Nanobody substitutions at a charged site on phosphoheptose isomerase

This site on phosphoheptose isomerase posed a problem of mixed chemistry. Its helices placed a lysine among aromatic and small side chains, while the neighbouring loops mixed acidic residues with an arginine. Covering such a surface means pushing water away from charged groups, which is costly unless the binder supplies partners for them.

Target sequence: MTYVFDIDGTICTVTDGEYSTAKPLQSRINKVNTLYDEGHEIIFQTARGMGRSDNSEAFAYAKFYEFTKKQLKDWGVRYHSLFLGKPSGDMYIDDKGIKDSDFFAN

Starting nanobody: EVQLVESGGGLVQAGESLRLSCAASGSLAGVFELGWYRQPPGKQREGVAAILDGETTAYAESVKGRFAISKANAKNTVYLQMNSLRPEDTAVYYCKVEKRGREYWGQGTQVTVSS

The two are predicted to dock like this:
């Protein structure tokens, strides 16, 4: 299967834009890594940096992509692709969606 | 509070190099972003290069391979090495520090590249 995960609030704690203070949720990361090792495709898509402007979306994308890539590596997360550019929103409605708490439940 | 003073701008010919410096009034340890931004004549300010969380570098596509950002923690200074300069690089260059959600900006240094 192909799994598309969020990052903030899903595999790490939510921050108020201070992404360097995010703490990994190691039990959830372990489950993601197990899915990776079982041969599933693991994709991350995040809204990091998309709710504000540095006068250039391309530069904001480059900054937060490099930062997030380093952070995922430091947390030991295994994955195939990382995408930014997810619109920032309060609720995501999707026919393939599942709540993080339901997916990672015991 | 962080105060920033840029230096090293000037008039150069296309193909030449310049090194910009940004001296900070306090420690650069623990800041989220150390960055260089520029405002070309008649245009909005745009990002050039950044060091994130002290380690991760990012560059605007237009400067990749030509510009290099670095820092010297002992001097509380961030640098921008600009090689193979082009007329399109003409701008006022600003140093930026982001710490705990607050942005601090220098007053800028003019870089002019003539053909």
């Amino acid at each position: 299967m192909t799994y598309v995960f969020d990052i903030d609030g899903t595999i790490c704690t939510v921050t108020d834009g201070e992404y360097s203070t995010a703490k990994p949720l190691q039990s959830r990361i372990n489950k993601v890594n197990t899915l990776y090792d079982e041969g599933h495709e693991i994709i991350f898509q995040t809204a990091r940096g998309m709710g504000r402007s540095d006068n250039s979306e391309a530069f904001a994308y480059a900054k937060f992509y490099e930062f997030t890539k380093k952070q995922l590596k430091d947390w030991g997360v295994r994955y195939h692709s990382l995408f930014l550019g997810k619109p920032s929103g309060d609720m995501y409605i999707d026919d393939k969606g599942i709540k993080d708490s339901d997916f990672f439940a015991n | 509070e962080v105060q920033l003073v840029e230096s090293g701008g000037g008039l150069v010919q296309a193909g030449e190099s310049l090194r910009l410096s940004c001296a900070a009034s306090g420690s650069l340890a623990g800041v989220f972003e150390l960055g260089w931004y520029r405002q070309p004549p008649g245009k909005q300010r745009e990002g050039v290069a950044a060091i994130l969380d002290g380690e991760t570098t990012a560059y605007a596509e237009s400067v990749k391979g030509r510009f290099a950002i670095s820092k010297a923690n002992a001097k509380n200074t961030v640098y921008l090495q600009m090689n193979s300069l082009r007329p399109e690089d003409t701008a006022v260059y600003y140093c930026k520090v982001e710490k705990r959600g607050r942005e601090y900006w220098g007053q800028g240094t003019q870089v002019t590249v003539s053909s």

Nothing was measured in the laboratory, and every structure and outcome came from computational prediction. Each variant was built on and compared with the best design so far, called the reference. Substituted residues always belong to the binder, and numbering runs sequentially along each chain rather than following an antibody scheme.

1. Lys96 to Asn removed a CDR3 positive charge that lay close to the like charge of target Lys63. The variant was predicted to lose affinity. It had no reliable docked position, so the contacts offered no explanation. Lys96 may have helped organise nearby acidic binder residues, outweighing any repulsion.

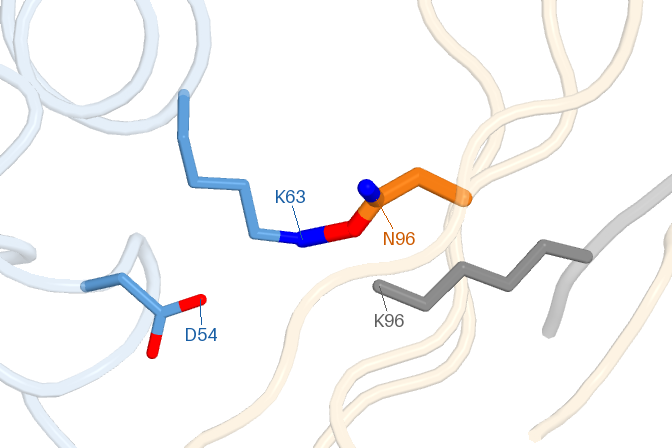
Lys96 to Asn near target Asp54 and Lys63, with the old side chain gray, the new one orange and target residues blue. Here and below, any dashes link polar atoms that lie close in one sampled model; a bond that most other predictions lack is treated as absent in the text.

2. Ala58 to Leu enlarged a CDR2 residue that rested against target Ala62 and Lys63. This binder was expected to bind less avidly than the reference. Its placement became uncertain, perhaps because a branched side chain could not fit where a methyl group had met the helix.

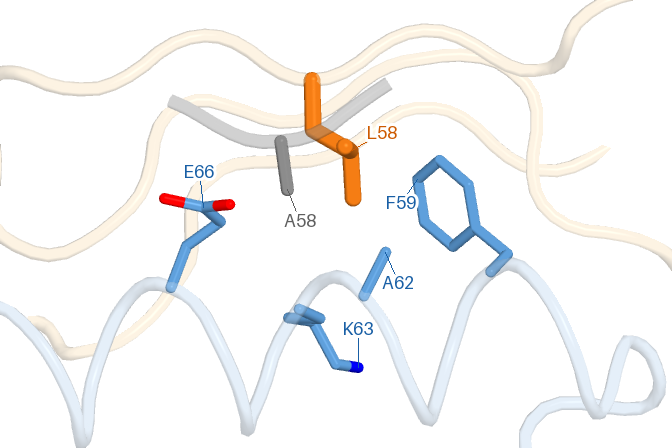
Ala58 to Leu near target Phe59, Ala62, Lys63 and Glu66.

3. Ala58 to Met put an unbranched, flexible chain at the same contact with target Ala62 and Lys63. The variant was a worse binder in the prediction. It too lacked a convincing pose, suggesting that the difficulty was size rather than branching.

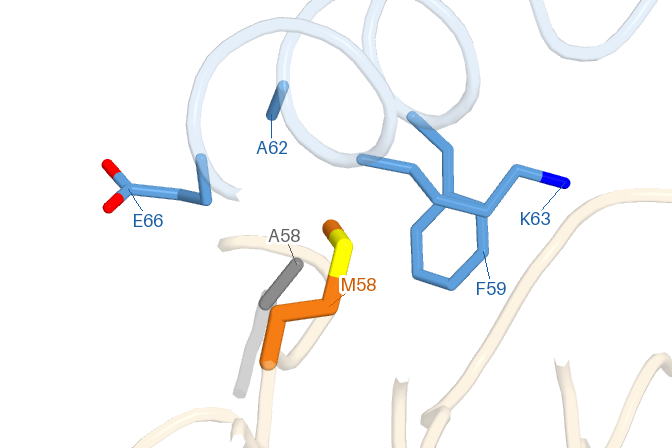
Ala58 to Met near target Phe59, Ala62, Lys63 and Glu66.

4. Tyr59 to His changed a CDR2 ring that only grazed target Phe59 and Ala62. In a word, the predicted effect was neutral, and the reference stood. Histidine still brushed target Phe59, and such a marginal contact probably contributed little with either ring.

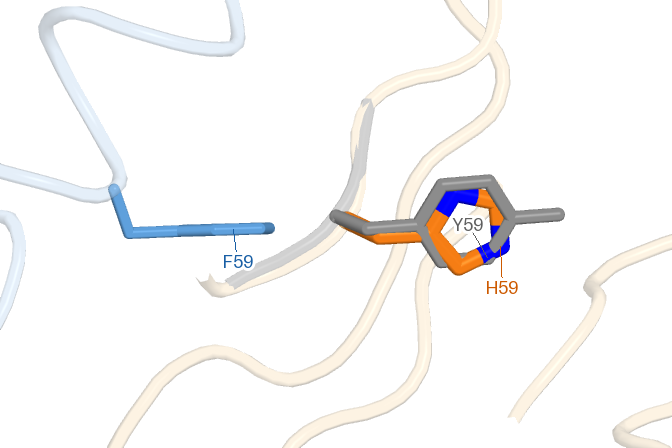
Binder Tyr59 to His beside target Phe59.

5. Thr57 to Ile made a CDR2 position more hydrophobic where it had no lasting contact with the target. The computed outcome was flat for binding, and threonine stayed. Isoleucine did not engage the target either, so its extra nonpolar surface presumably had nothing to cover.

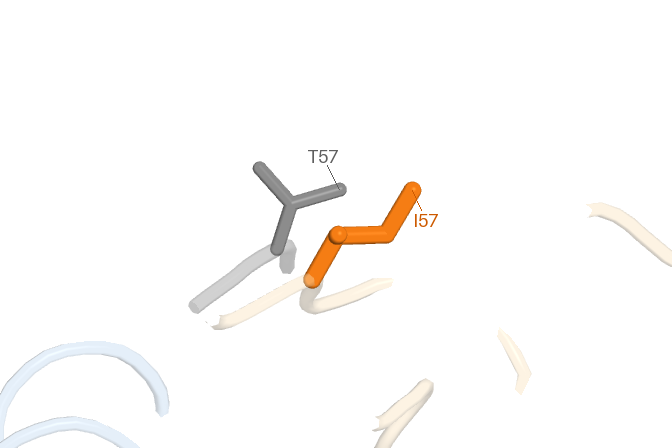
Thr57 to Ile, with no target residue close enough to draw.

6. Ala58 to Trp placed the largest side chain where alanine met target Ala62 and Lys63. The variant was predicted to lose a great deal of affinity. No credible pose emerged. A heavier loss than with leucine or methionine was consistent with a tight space against the helix.

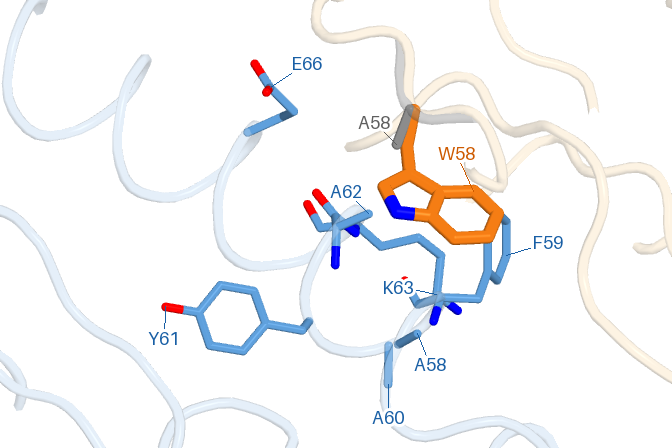
Binder Ala58 to Trp near target Phe59, Ala62, Lys63 and Glu66.

7. Glu33 to Asn, Thr56 to Ser and Ala58 to Gln were made together. Glu33, in CDR1, had formed a salt bridge with target Lys63, Ala58 had lain against target Ala62 and Lys63, and Thr56 had no stable contact. This binder was expected to bind far less avidly, and it could not be placed with confidence. Removing the lysine's acidic partner and crowding position 58 were both plausible causes, but could not be separated.

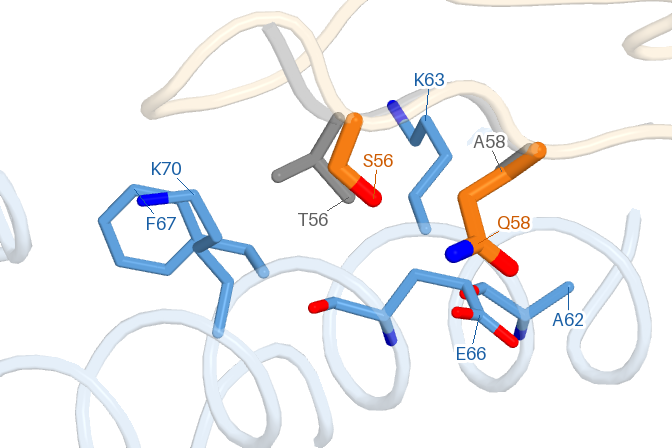
Ala58 to Gln and Thr56 to Ser near target Ala62, Lys63, Glu66, Phe67 and Lys70.

8. Ala50 to Trp, Lys96 to Glu and Arg100 to Asn came next. Ala50 had packed against target Lys63, Lys96 had sat near that lysine's charge, and Arg100 had skimmed target Glu18. As modelled, the variant was a much worse binder, with no dependable pose. Tryptophan may have crowded the target lysine, although Lys96 had already proved sensitive to replacement and no single substitution could be blamed.

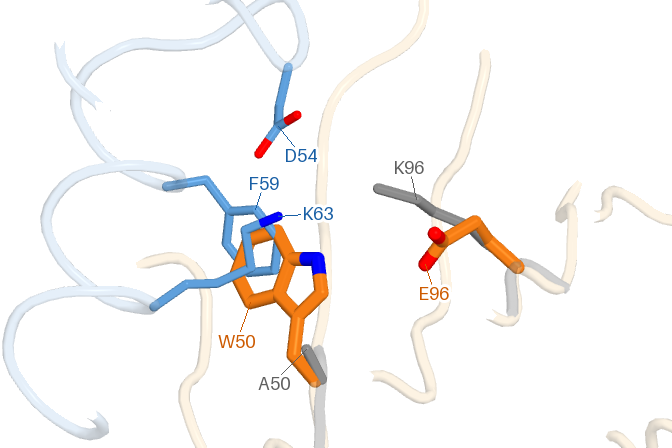
Ala50 to Trp and Lys96 to Glu near target Asp54, Phe59 and Lys63.

9. Leu52 to Gly stripped away a CDR2 side chain that lay against target Lys63. The prediction was, in short, far worse. The binder no longer docked reliably. Lysine has a hydrocarbon stem beneath its charged tip, and leucine probably shielded that stem as glycine could not. Glycine may also have loosened the loop.

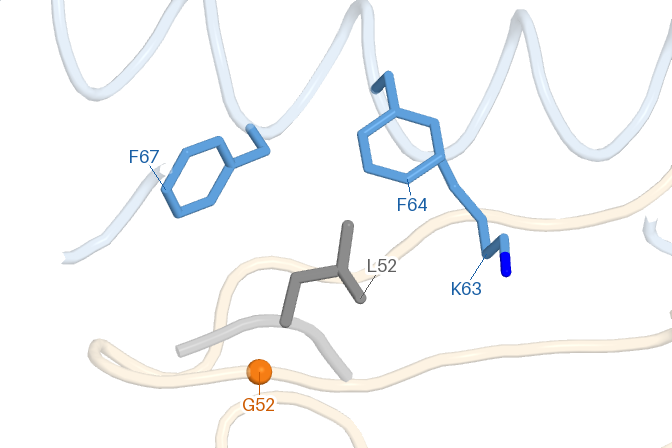
Leu52 to Gly near target Lys63, Phe64 and Phe67.

10. Thr56 to Ala trimmed a CDR2 residue that made no persistent contact with the target. The computed outcome was positive for binding, and this variant became the reference. Alanine made no such contact either, so direct interactions did not explain the gain. A change in the loop's preferred shape was one possibility.

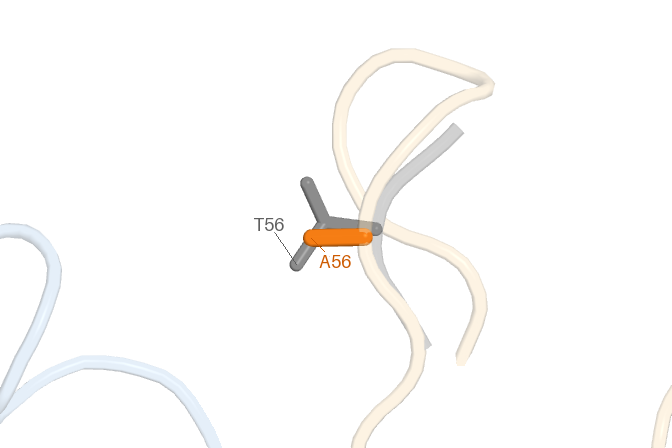
Thr56 to Ala, with no target residue within drawing range.

11. Asp53 to Pro, Glu98 to Phe and Glu103 to Asp were combined. Asp53 had hydrogen-bonded to target Ser20, and Glu98 had lightly touched target Asp16, Gly17 and Arg52. Glu103 had packed against target Arg52, formed a salt bridge with it and hydrogen-bonded to target Ser53. The variant was predicted to gain affinity, and all three substitutions entered the reference. Pro53 merely brushed target Ser20, Asp103 kept only the bond to target Ser53, and Phe98 settled onto target Gly17. Glycine leaves the backbone exposed to a flat ring, which may have offset the lost polar contacts, but the credit belonged to the set.

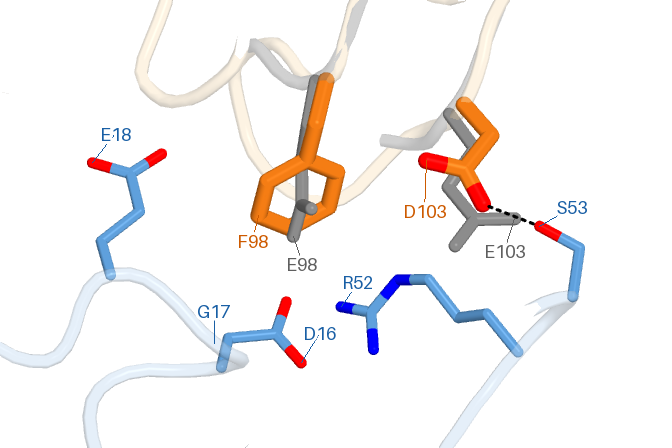
Glu103 to Asp and Glu98 to Phe near target Asp16, Gly17, Glu18, Arg52 and Ser53.

12. Phe98 to Trp, Gly101 to Glu and Asp103 to Ser all altered CDR3. Phe98 had covered target Gly17, Gly101 had grazed target Asp16, Glu18 and Arg52, and Asp103 had hydrogen-bonded to target Ser53. This binder was expected to bind much less avidly, and its pose was uncertain. A new carboxylate beside an acidic loop could have been repelled, though the larger ring or the loss of Asp103 might also have mattered.

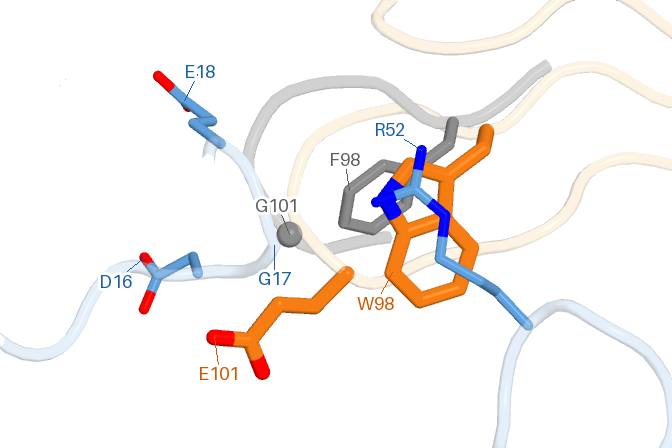
Phe98 to Trp and Gly101 to Glu near target Asp16, Gly17, Glu18 and Arg52.

13. Glu33 to Asp shortened the side chain that paired with target Lys63 and lay near the like charge of target Asp54. The variant was computed to be a worse binder. Aspartate kept both relationships, and binder Phe32 gained packing against target Tyr19 and Ser20, so no lost contact accounted for the result. The shorter reach may have forced a less favorable fit.

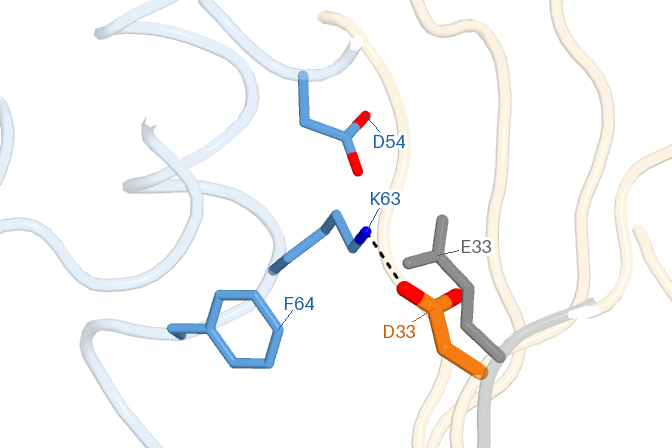
Glu33 to Asp near target Asp54, Lys63 and Phe64.

14. Leu52 to Gly, Phe98 to Tyr and Arg100 to Lys were introduced together. Leu52 had rested on target Lys63 and Phe64, Phe98 on target Gly17, and Arg100 had a backbone hydrogen bond with target Glu18. The predicted verdict was much worse, with no trustworthy pose. Glycine at 52 had been very damaging alone, so little could be learned about the two conservative substitutions.

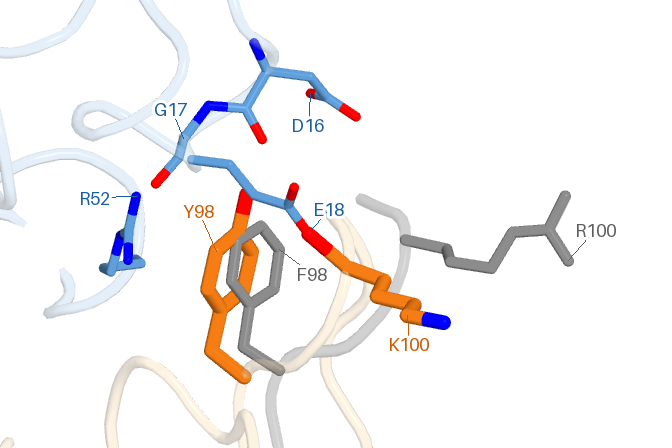
Phe98 to Tyr and Arg100 to Lys near target Asp16, Gly17, Glu18 and Arg52.

15. Leu52 to Phe put an aromatic ring where leucine contacted target Lys63 and Phe64. The computed outcome was strongly negative for binding. The variant found no settled position. With glycine also poorly tolerated, this spot seemed to require leucine's size and shape, beyond hydrophobicity alone.

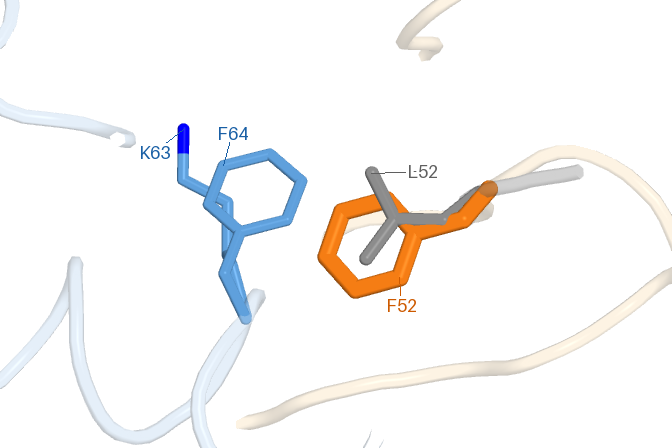
Leu52 to Phe near target Lys63 and Phe64.

16. Gly101 to Arg added a long, basic side chain where glycine had only skimmed target Asp16, Glu18 and Arg52. The variant was predicted to gain affinity and became the reference. Arg101 packed against target Asp16 and Glu18, with a salt bridge to the former and a backbone hydrogen bond to the latter. Binder Phe98 also gained contact with target Glu18. Arginine probably suited this acidic loop by supplying both opposite charge and packing surface.

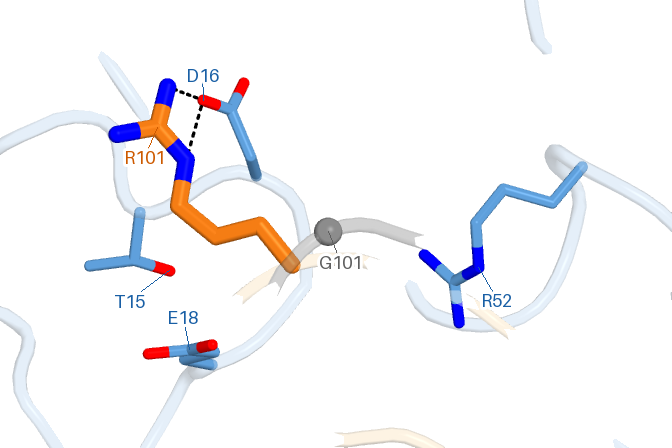
Gly101 to Arg near target Thr15, Asp16, Glu18 and Arg52.

17. Phe98 to Asn exchanged the ring lying on target Gly17, Glu18 and Arg52 for a small amide. This binder was expected to bind far less avidly than the reference. Asn98 held no consistent contact, binder Phe32 lost its packing on target Thr21, and binder Asp103 lost the salt bridge it made with target Arg52 in the reference. The ring therefore appeared to steady other parts of the interface too.

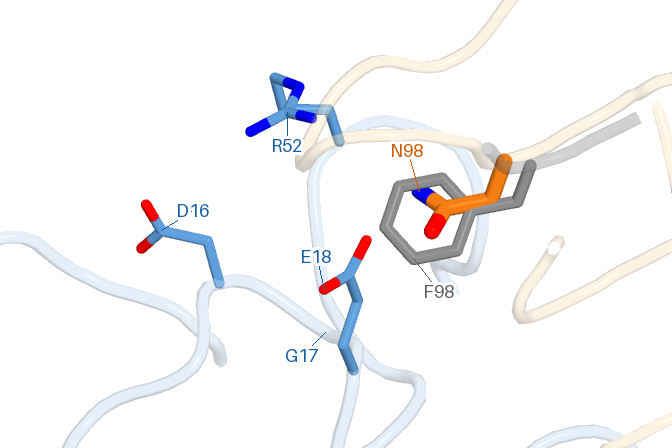
Phe98 to Asn near target Asp16, Gly17, Glu18 and Arg52.

The best design was variant 16, which carried Asp53 to Pro, Thr56 to Ala, Glu98 to Phe, Gly101 to Arg and Glu103 to Asp. It had a confidently modelled interface and was predicted to bind far better than the starting nanobody.

Final sequence: EVQLVESGGGLVQAGESLRLSCAASGSLAGVFELGWYRQPPGKQREGVAAILPGEATAYAESVKGRFAISKANAKNTVYLQMNSLRPEDTAVYYCKVFKRRRDYWGQGTQVTVSS

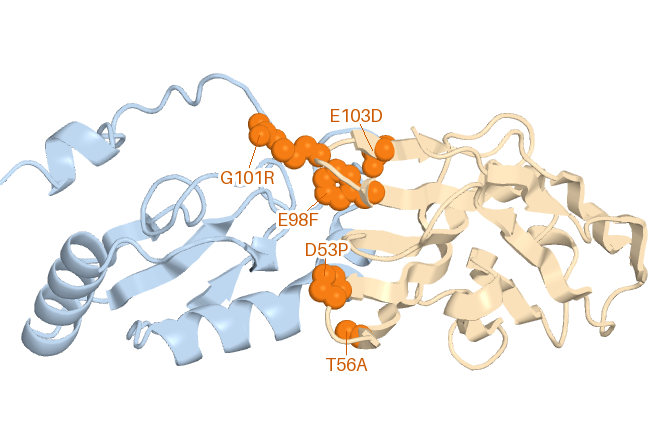
The final complex, with the target pale blue, the binder pale orange and side chains that differ from the start as orange spheres.

On the helical side, the predictions favored a close-fitting collar around target Lys63. Binder Glu33 supplied a full-length acidic partner, Leu52 a medium aliphatic chain that also reached target Phe64, and Ala58 a small side chain against the helix. Ala50 and Tyr37 completed the collar, the tyrosine hydrogen-bonding to the lysine and packing on target Phe59, though neither was tested alone.

On the loop side, they favored phenylalanine at binder position 98 over target Gly17, Glu18 and Arg52, and arginine at 101 against target Asp16 and Glu18. Binder Asp103 paired with target Arg52, although its own contribution was never isolated. Away from direct contact, alanine was preferred to threonine at 56, while the substitutions at 57 and 59 made little difference.

The predictions argued against bulk at binder position 58, glycine or phenylalanine at 52, a shorter acid at 33 and a small polar residue at 98. They also favored keeping Lys96, despite the like charge beside it on the target.